Biochemist: The starting design is a nanobody against a bacterial OmpR/PhoB-type domain-containing protein.

Target: MTKQEIKLLKYFVENEGRVIPRSELLEKIWGLPGHINTRAPDQFIRRLRKTFEPDPAQPKYFLTIRDAGYRFVSDTETS

Starting nanobody: EVQLVESGGGVVQPGGSLRLSCVASRISSPIPMLAWYRQTPGNQRDWLATILIYDITSYADSVKGRFTVSRDNAKNTVYLQMNSLRPEDTALYYCRDHKRNYWGQGTLVTVSS

Modelled complex:
């Protein structure tokens, strides 16, 4: 993983359960103004899903919250 | 097929410590995301702690400060160090590979005087 991907991962884990807006990710991880139109956060989330999700198309841990941002959770089920 | 085997459980007095091990076999690379859970009879499994690659960790509030998860990639082993144990920590403890969704068979921890 790249330094930027590791930084993103740490940020999600530090904020487990909280919905993080794309604008916040741009500022915190990329040092960019939050309104900048870029797909960088979405592309990095896709890479995290490839590494950690059983099925990246059906994410359990790195979730998209429509119109709000992204959320990381460690526990999505019990059994 | 990954295989997970927990060990290190036993009987311990309140205030005591135990270190659990989760040994992974039949893997070609370190498990990217592994977590510890525990279960008491009649209840669902409770998440305790997660360790990701680069030793990034997260803990449930109920165990934060008492439990520490760590990893030895050379041995394909993840540890759960449990300190200041209480009777309510009595449970069957499991490790889980989140990507492959495999569970170990569990190791029993009993905390009683």
């Amino acid at each position: 993983m790249t330094k930027q991907e590791i930084k993103l991962l740490k940020y999600f884990v530090e904020n487990e359960g909280r919905v993080i807006p794309r604008s916040e990710l741009l500022e915190k991880i990329w040092g960019l103004p939050g309104h900048i139109n870029t797909r960088a956060p979405d592309q990095f989330i896709r890479r995290l899903r490839k590494t950690f999700e059983p099925d990246p198309a059906q994410p359990k841990y790195f979730l998209t919250i429509r119109d709000a941002g992204y959320r990381f959770v460690s526990d999505t089920e019990t059994s | 097929e990954v295989q997970l085997v927990e060990s290190g459980g036993g009987v311990v007095q309140p205030g005591g410590s135990l270190r659990l091990s989760c040994v992974a076999s039949r893997i070609s690379s370190p498990i990217p995301m592994l977590a510890w859970y525990r279960q008491t009879p009649g209840n669902q499994r409770d998440w305790l702690a997660t360790i990701l690659i680069y030793d990034i960790t997260s803990y449930a509030d109920s165990v934060k400060g008492r439990f520490t998860v760590s990893r030895d990639n050379a041995k394909n082993t993840v540890y759960l160090q449990m300190n200041s144990l209480r009777p309510e920590d009595t449970a069957l403890y499991y490790c889980r590979d989140h990507k492959r969704n495999y569970w170990g068979q569990g190791t029993l921890v009993t905390v009683s005087s």

How does it sit on the target?

Structural biologist: Every structure and outcome here is predicted, and none rests on a binding measurement. Numbering runs sequentially along each chain, with no antibody scheme.

The nanobody's CDR2 residues L52, I53, Y54 and I56 cover a largely nonpolar patch formed by target M1, I6, L9, K10, V13 and F52. Nearby, binder T50 and S58 hydrogen-bond to target S74 and E16, respectively. In CDR1, P32 touches target F52, and M33 nestles among target F52, Y61, F72 and S74. In CDR3, H98 meets target Y61 and S74, while K99 reaches the target helix at K50 to F52. Framework Q44 and W47 lie along the target's C-terminal tail.

Biochemist: Take the best design so far as each variant's parent. What does Y54A/I56W do?

Structural biologist: The calculation strongly disfavors it. Binder Y54 lies against target M1 and I6 in the parent, and I56 against target L9, K10 and V13. The variant cannot be placed reliably, and the effects of shrinking one side chain and enlarging the other cannot be separated.

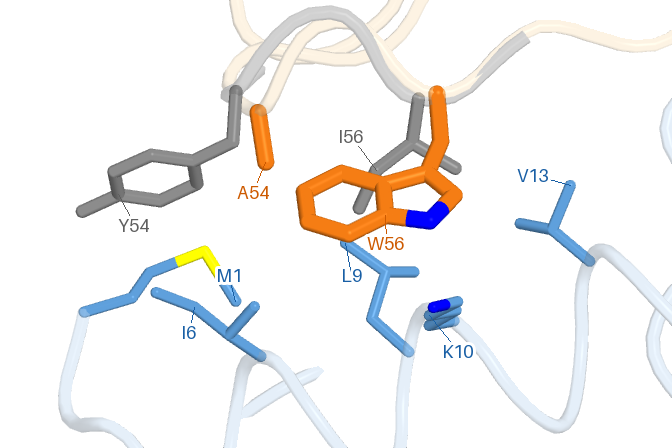
Y54A/I56W near target M1, I6, L9, K10 and V13, with old side chains gray, new ones orange and target residues blue. The close-ups each come from a single predicted structure, whose polar contacts are dashed; the discussion ignores those that don't recur across predictions.

Biochemist: What about N101I, in CDR3?

Structural biologist: It is disfavored. The asparagine only grazes target K60, and isoleucine finds no lasting partner. Binder K99 also loses its hydrogen bond to the backbone of target K50. This edge may suit a polar residue better.

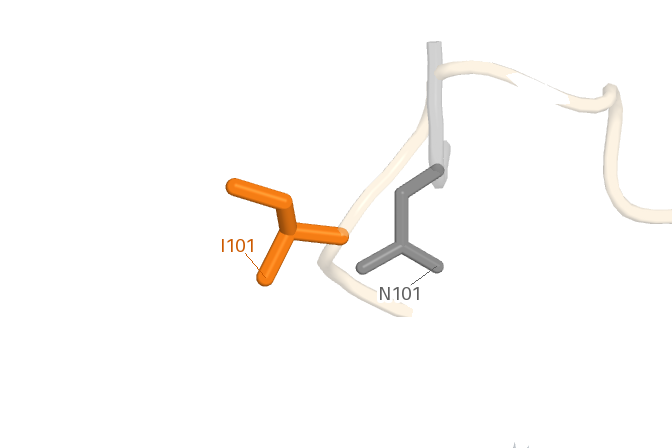
N101I, with the parent overlaid on the variant's pose and no target residue near enough to draw.

Biochemist: And I53L, in CDR2?

Structural biologist: The calculation favors it, so L53 joins the parent. Leucine keeps the contact with target F52 and gives up target M1. Moving the branch away from the backbone may ease the loop's fit, but contacts elsewhere are only lost, so they do not explain the gain.

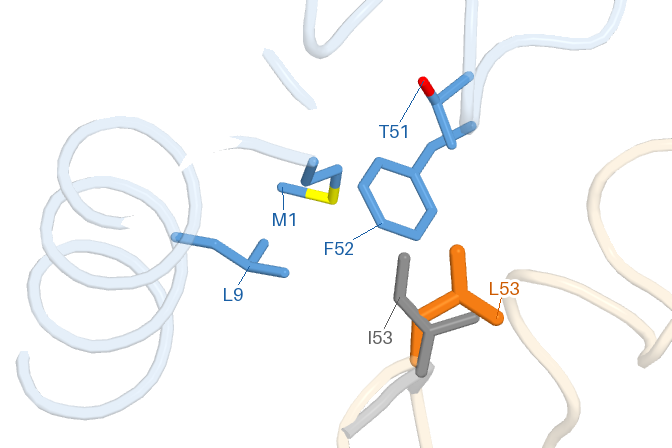
I53L beside target M1, L9, T51 and F52.

Biochemist: How does K99Y fare?

Structural biologist: It is disfavored. Lysine hydrogen-bonds to the backbone of target K50 and T51, whereas tyrosine rests against target F52, E53 and P54 without those bonds. An amine probably suits the exposed carbonyls at this helix end better than a ring does.

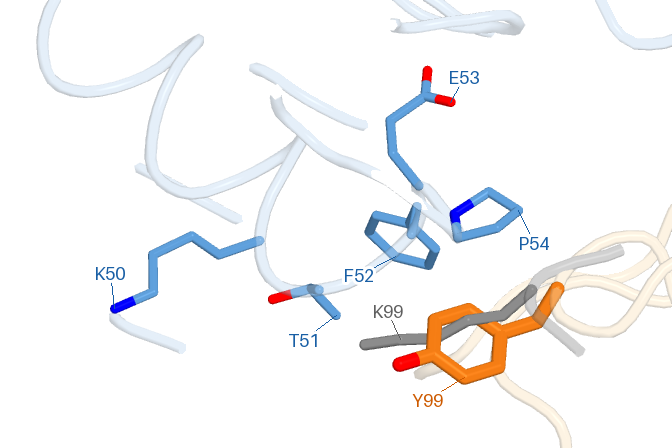
K99Y beside the target stretch from K50 to P54.

Biochemist: What happens with L52W?

Structural biologist: That edit is strongly disfavored. Leucine touches target F52, and tryptophan extends to target L9, V13 and F72 as well. However, binder M33 loses target F72, and binder S58 loses its bond to target E16. The large ring may gain its contacts at its neighbors' expense.

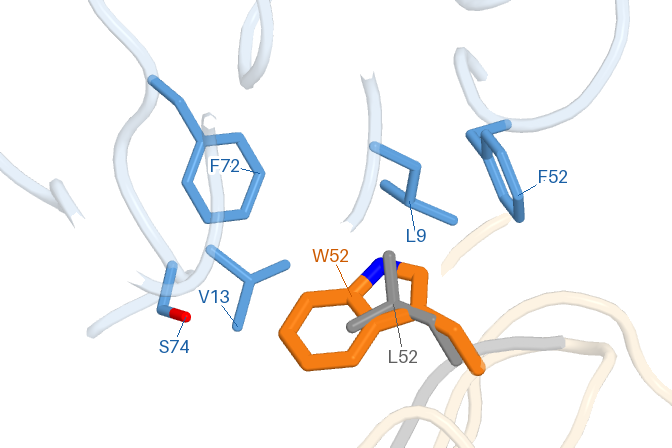
L52W among target L9, V13, F52, F72 and S74.

Biochemist: And M33L, in CDR1?

Structural biologist: The calculation disfavors it heavily. Methionine reaches target Y61, F72 and S74, but leucine retains only Y61. This aromatic pocket seems to need the reach of a flexible, unbranched chain.

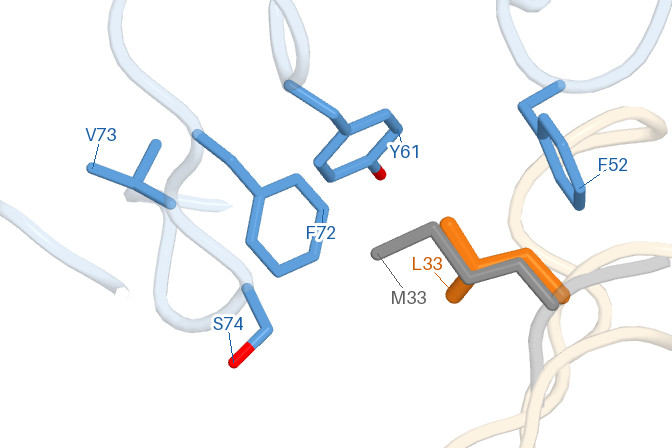
M33L with target F52, Y61, F72 and S74.

Biochemist: What comes of Y54R/I56L?

Structural biologist: It is strongly disfavored, and the nanobody docks differently. Both positions leave the target's N-terminal region: R54 lies against target Y61, S74 and D75, and L56 against target F52 and Y61. Either edit could be behind the move.

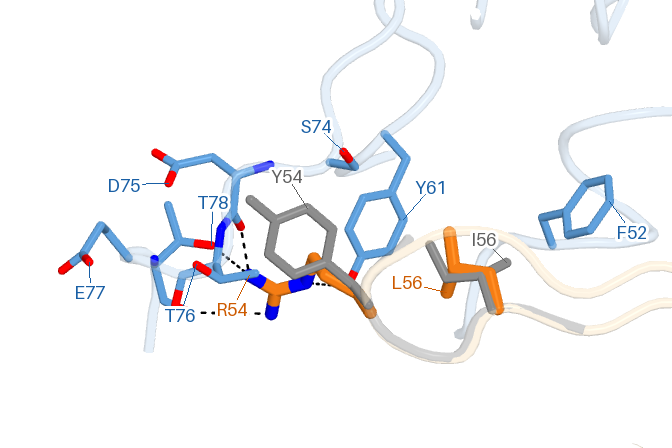
Y54R/I56L near target F52, Y61, S74 and D75, with the parent overlaid on the variant's pose.

Biochemist: How about M33V/S58Y?

Structural biologist: It is disfavored by a wide margin, and no dependable binding arrangement emerges. Valine may be too short for methionine's pocket, and tyrosine too large to replace serine beside target E16, but this pair cannot distinguish the two.

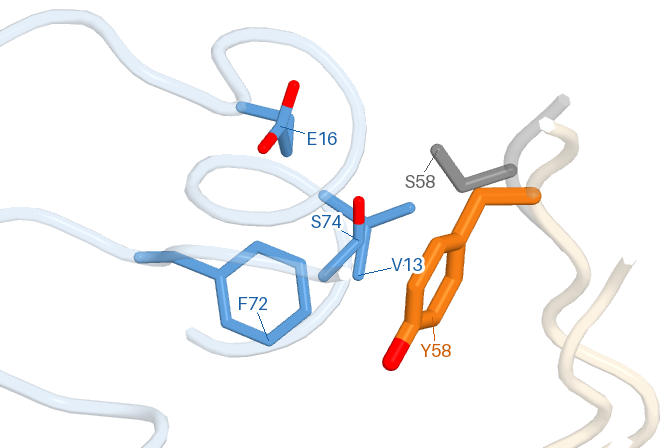
S58Y with target V13, E16, F72 and S74.

Biochemist: And Y54W/I56Y?

Structural biologist: The calculation strongly disfavors the pair. W54 has no stable contact where tyrosine met target M1 and I6. Y56 keeps target L9 and K10 but trades V13 for I6. The larger side chains may fit poorly together against this helix.

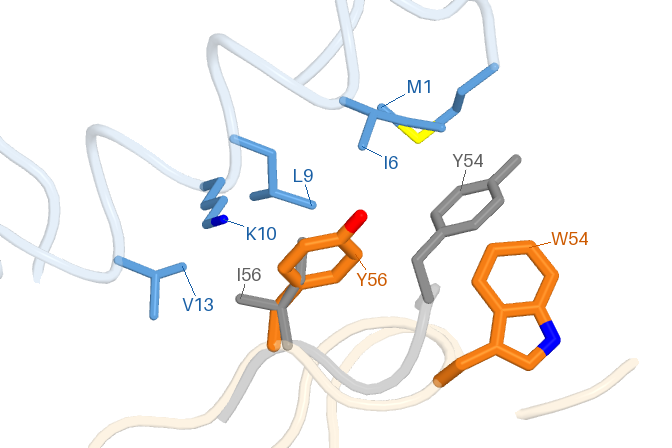
Y54W/I56Y beside target M1, I6, L9, K10 and V13.

Biochemist: What does L52I do?

Structural biologist: It is strongly disfavored, conservative though it looks. Isoleucine keeps target F52 and adds L9, so the contacts offer no clear reason. Perhaps the position is sensitive to where the side chain branches.

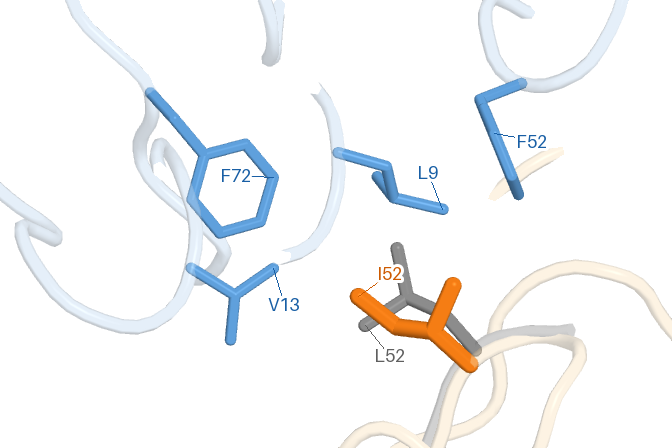
L52I among target L9, V13, F52 and F72.

Biochemist: And I56W by itself?

Structural biologist: It too is heavily disfavored. Tryptophan retains isoleucine's contacts with target L9, K10 and V13 and adds I6, so lost contacts are not the explanation. Excess bulk might be. This edit could have sufficed to sink Y54A/I56W, although that variant has a different parent.

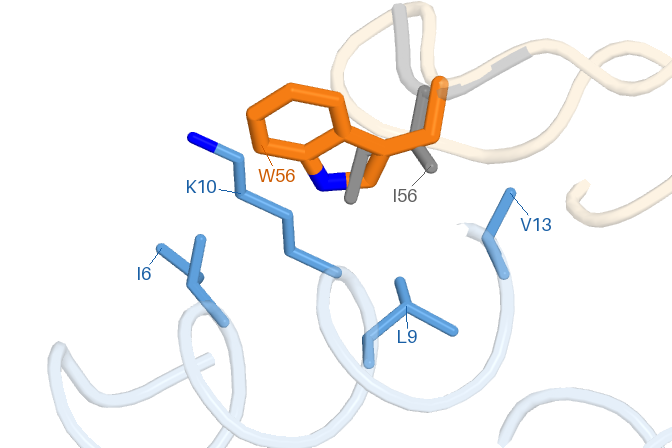
I56W against target I6, L9, K10 and V13.

Biochemist: What about L52K?

Structural biologist: The calculation strongly disfavors it and leaves the nanobody's placement uncertain. Leucine sits against target F52 in nonpolar surroundings, where burying a charge would probably be costly.

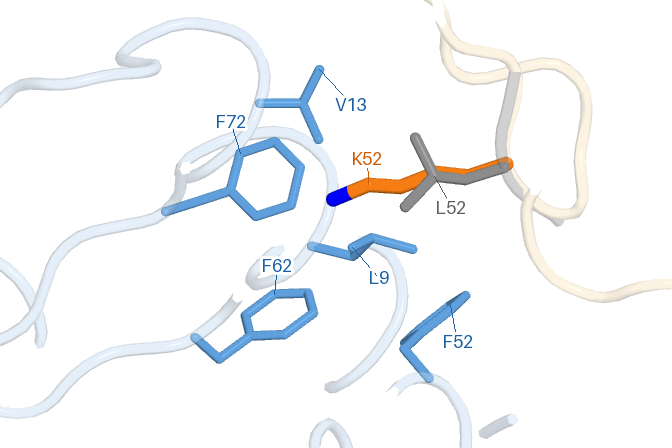
L52K overlaid on the parent's pose, near target L9, V13, F52, F62 and F72.

Biochemist: How does Y54F/K99R come out?

Structural biologist: It is disfavored. F54 still touches target M1 and I6 but, lacking the hydroxyl, loses the bond to M1's backbone. R99 bonds to the backbone of target T51 but not K50. Either lost bond could contribute.

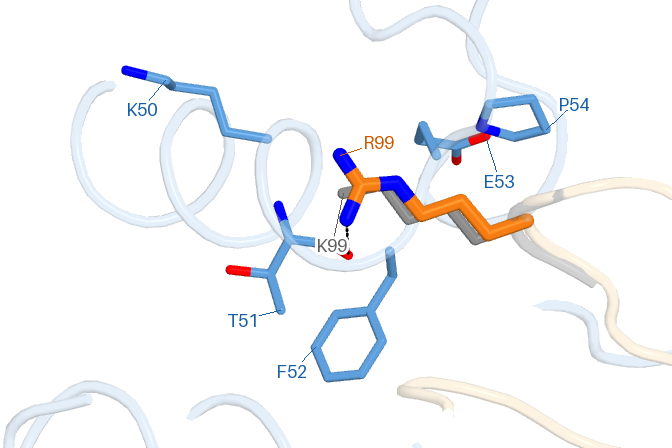
K99R beside target K50, T51, F52, E53 and P54.

Biochemist: And P32F/S58D?

Structural biologist: This variant is strongly disfavored and sits in another orientation. Where proline touched target F52, phenylalanine also spreads over target V13, Y61, F62, F72 and S74. Position 58 leaves target E16 to touch I6 and form a salt bridge with K10. Added bulk or repulsion between the acids could drive the shift.

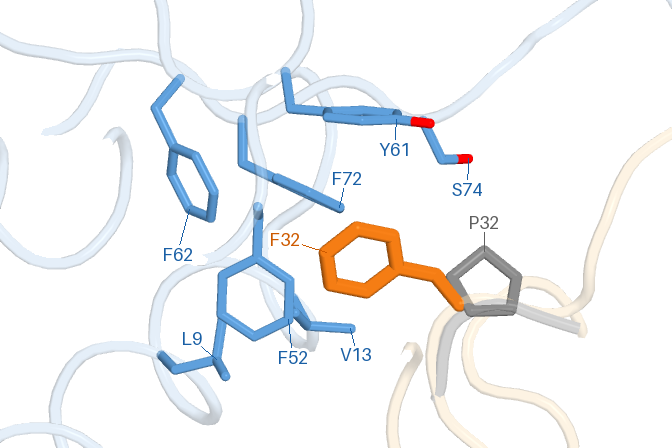
P32F near target V13, F52, Y61, F62 and F72, with the parent overlaid on the variant's pose.

Biochemist: What happens with S58T/H98Q?

Structural biologist: It is favored by the calculation, and both edits carry forward. Threonine preserves the bond to target E16 and adds contact with target V13, plausibly through its extra methyl group. Glutamine keeps histidine's contacts with target Y61 and the backbone of S74, while binder M33 regains target F52. Neither edit can take sole credit.

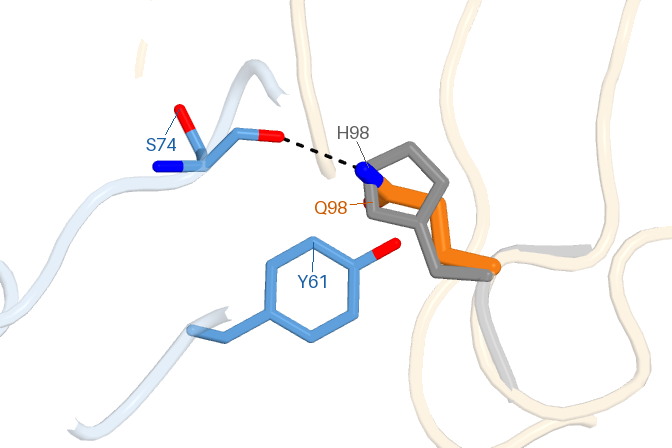
H98Q with target Y61 and S74.

Biochemist: What does Q98E do to that parent?

Structural biologist: The calculation disfavors it. Glutamate still meets target Y61 but loses the bond to the backbone of target S74. Glutamine and histidine can both donate a hydrogen bond to a carbonyl, while charged glutamate cannot, which may explain the difference.

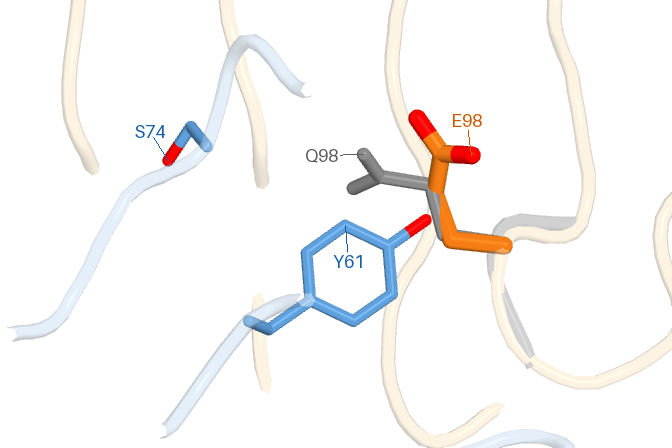
Q98E with target Y61 and S74.

Biochemist: And R96Y, at the base of CDR3?

Structural biologist: It is favored and becomes the parent. Arginine only brushes target Y61, T76 and E77, whereas tyrosine lies against E77 and hydrogen-bonds to it. The framework joins in: Y37 bonds to target D75 and the backbone of E77, and the backbone of binder R45 bonds to target T78. Engaging the tail seems to outweigh the loss of binder M33's contact with target S74 and binder Q98's backbone bond to target Y61.

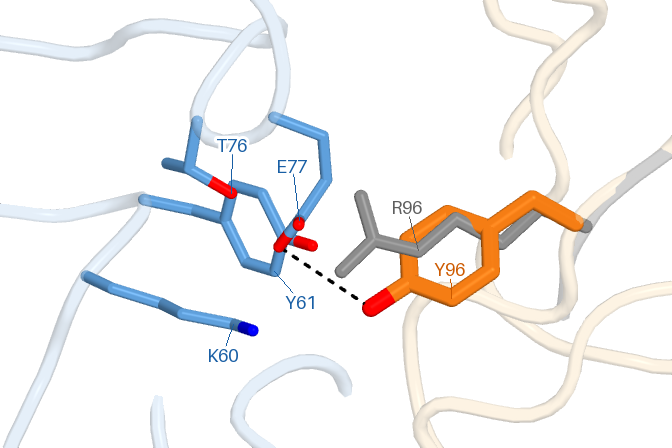
R96Y near target K60, Y61, T76 and E77.

Biochemist: How about Y54V?

Structural biologist: The calculation is about neutral on it, so the parent keeps Y54. Valine holds on to target I6 but loses target M1, which binder L53 now touches. The ring and its hydrogen bond appear dispensable in this parent.

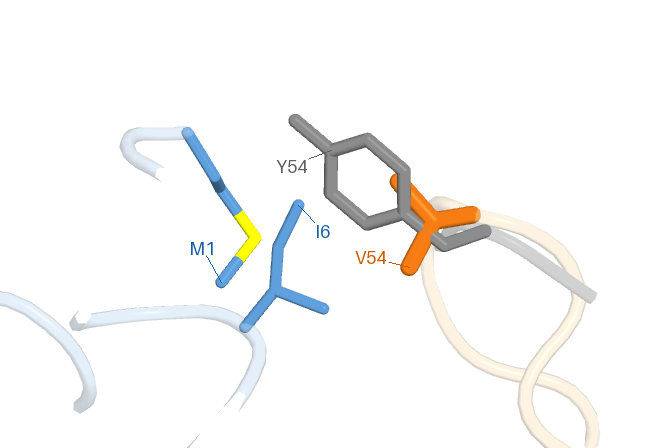
Y54V beside target M1 and I6.

Biochemist: And T50L/I56K?

Structural biologist: It is strongly disfavored, with no trustworthy placement. In the parent, T50 only skims target S74, while I56 covers target L9, K10 and V13. Leucine might crowd the interface, or lysine might be unwelcome on a nonpolar patch beside target K10.

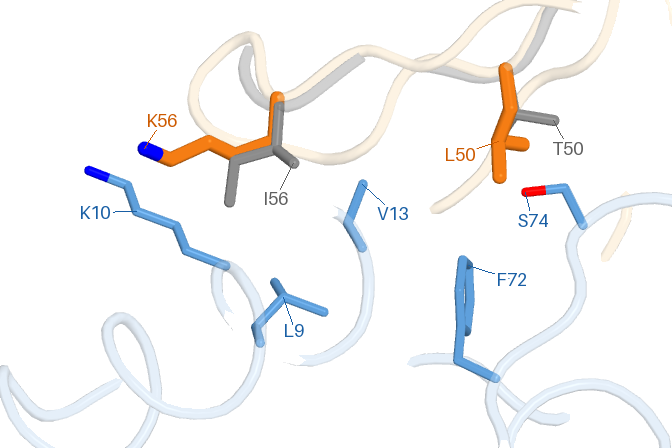
T50L/I56K overlaid on the parent's pose, near target L9, K10, V13, F72 and S74.

Biochemist: Which design comes out best overall?

Structural biologist: The one carrying I53L/S58T/R96Y/Q98 in place of the starting residues, that is, I53L/S58T/R96Y/H98Q. The calculation strongly favors it over the start and predicts its interface with confidence.

Final nanobody: EVQLVESGGGVVQPGGSLRLSCVASRISSPIPMLAWYRQTPGNQRDWLATILLYDITTYADSVKGRFTVSRDNAKNTVYLQMNSLRPEDTALYYCYDQKRNYWGQGTLVTVSS

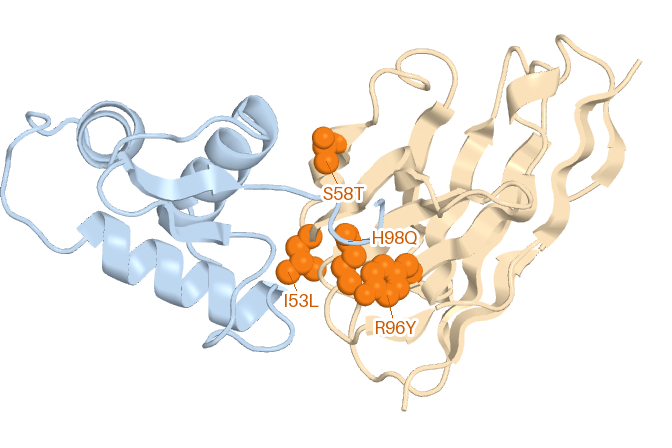
The whole final complex, with the target pale blue, the binder pale orange and the side chains that differ from the start as orange spheres.

Biochemist: So what does this target want from a binder?

Structural biologist: The predictions favor a closely fitted nonpolar center: flexible M33 among the target's aromatic rings, leucines at 52 and 53 against target F52, and I56 on the helix bearing target L9 and V13. Around it, they favor hydrogen-bond donors: a small hydroxyl residue at 58 for target E16, tyrosine at 96 for target E77, and Q98 and K99 for the target's backbone. Binder position 54 tolerates valine as well as tyrosine.

They argue against tryptophan at binder positions 52 and 56, lysine at 52, an acid at 98 and tyrosine at 99. Even M33L and L52I are costly, and a side chain that touches more of the target is often disfavored. The designs they favor keep the center's shape nearly intact and add contacts around its edge.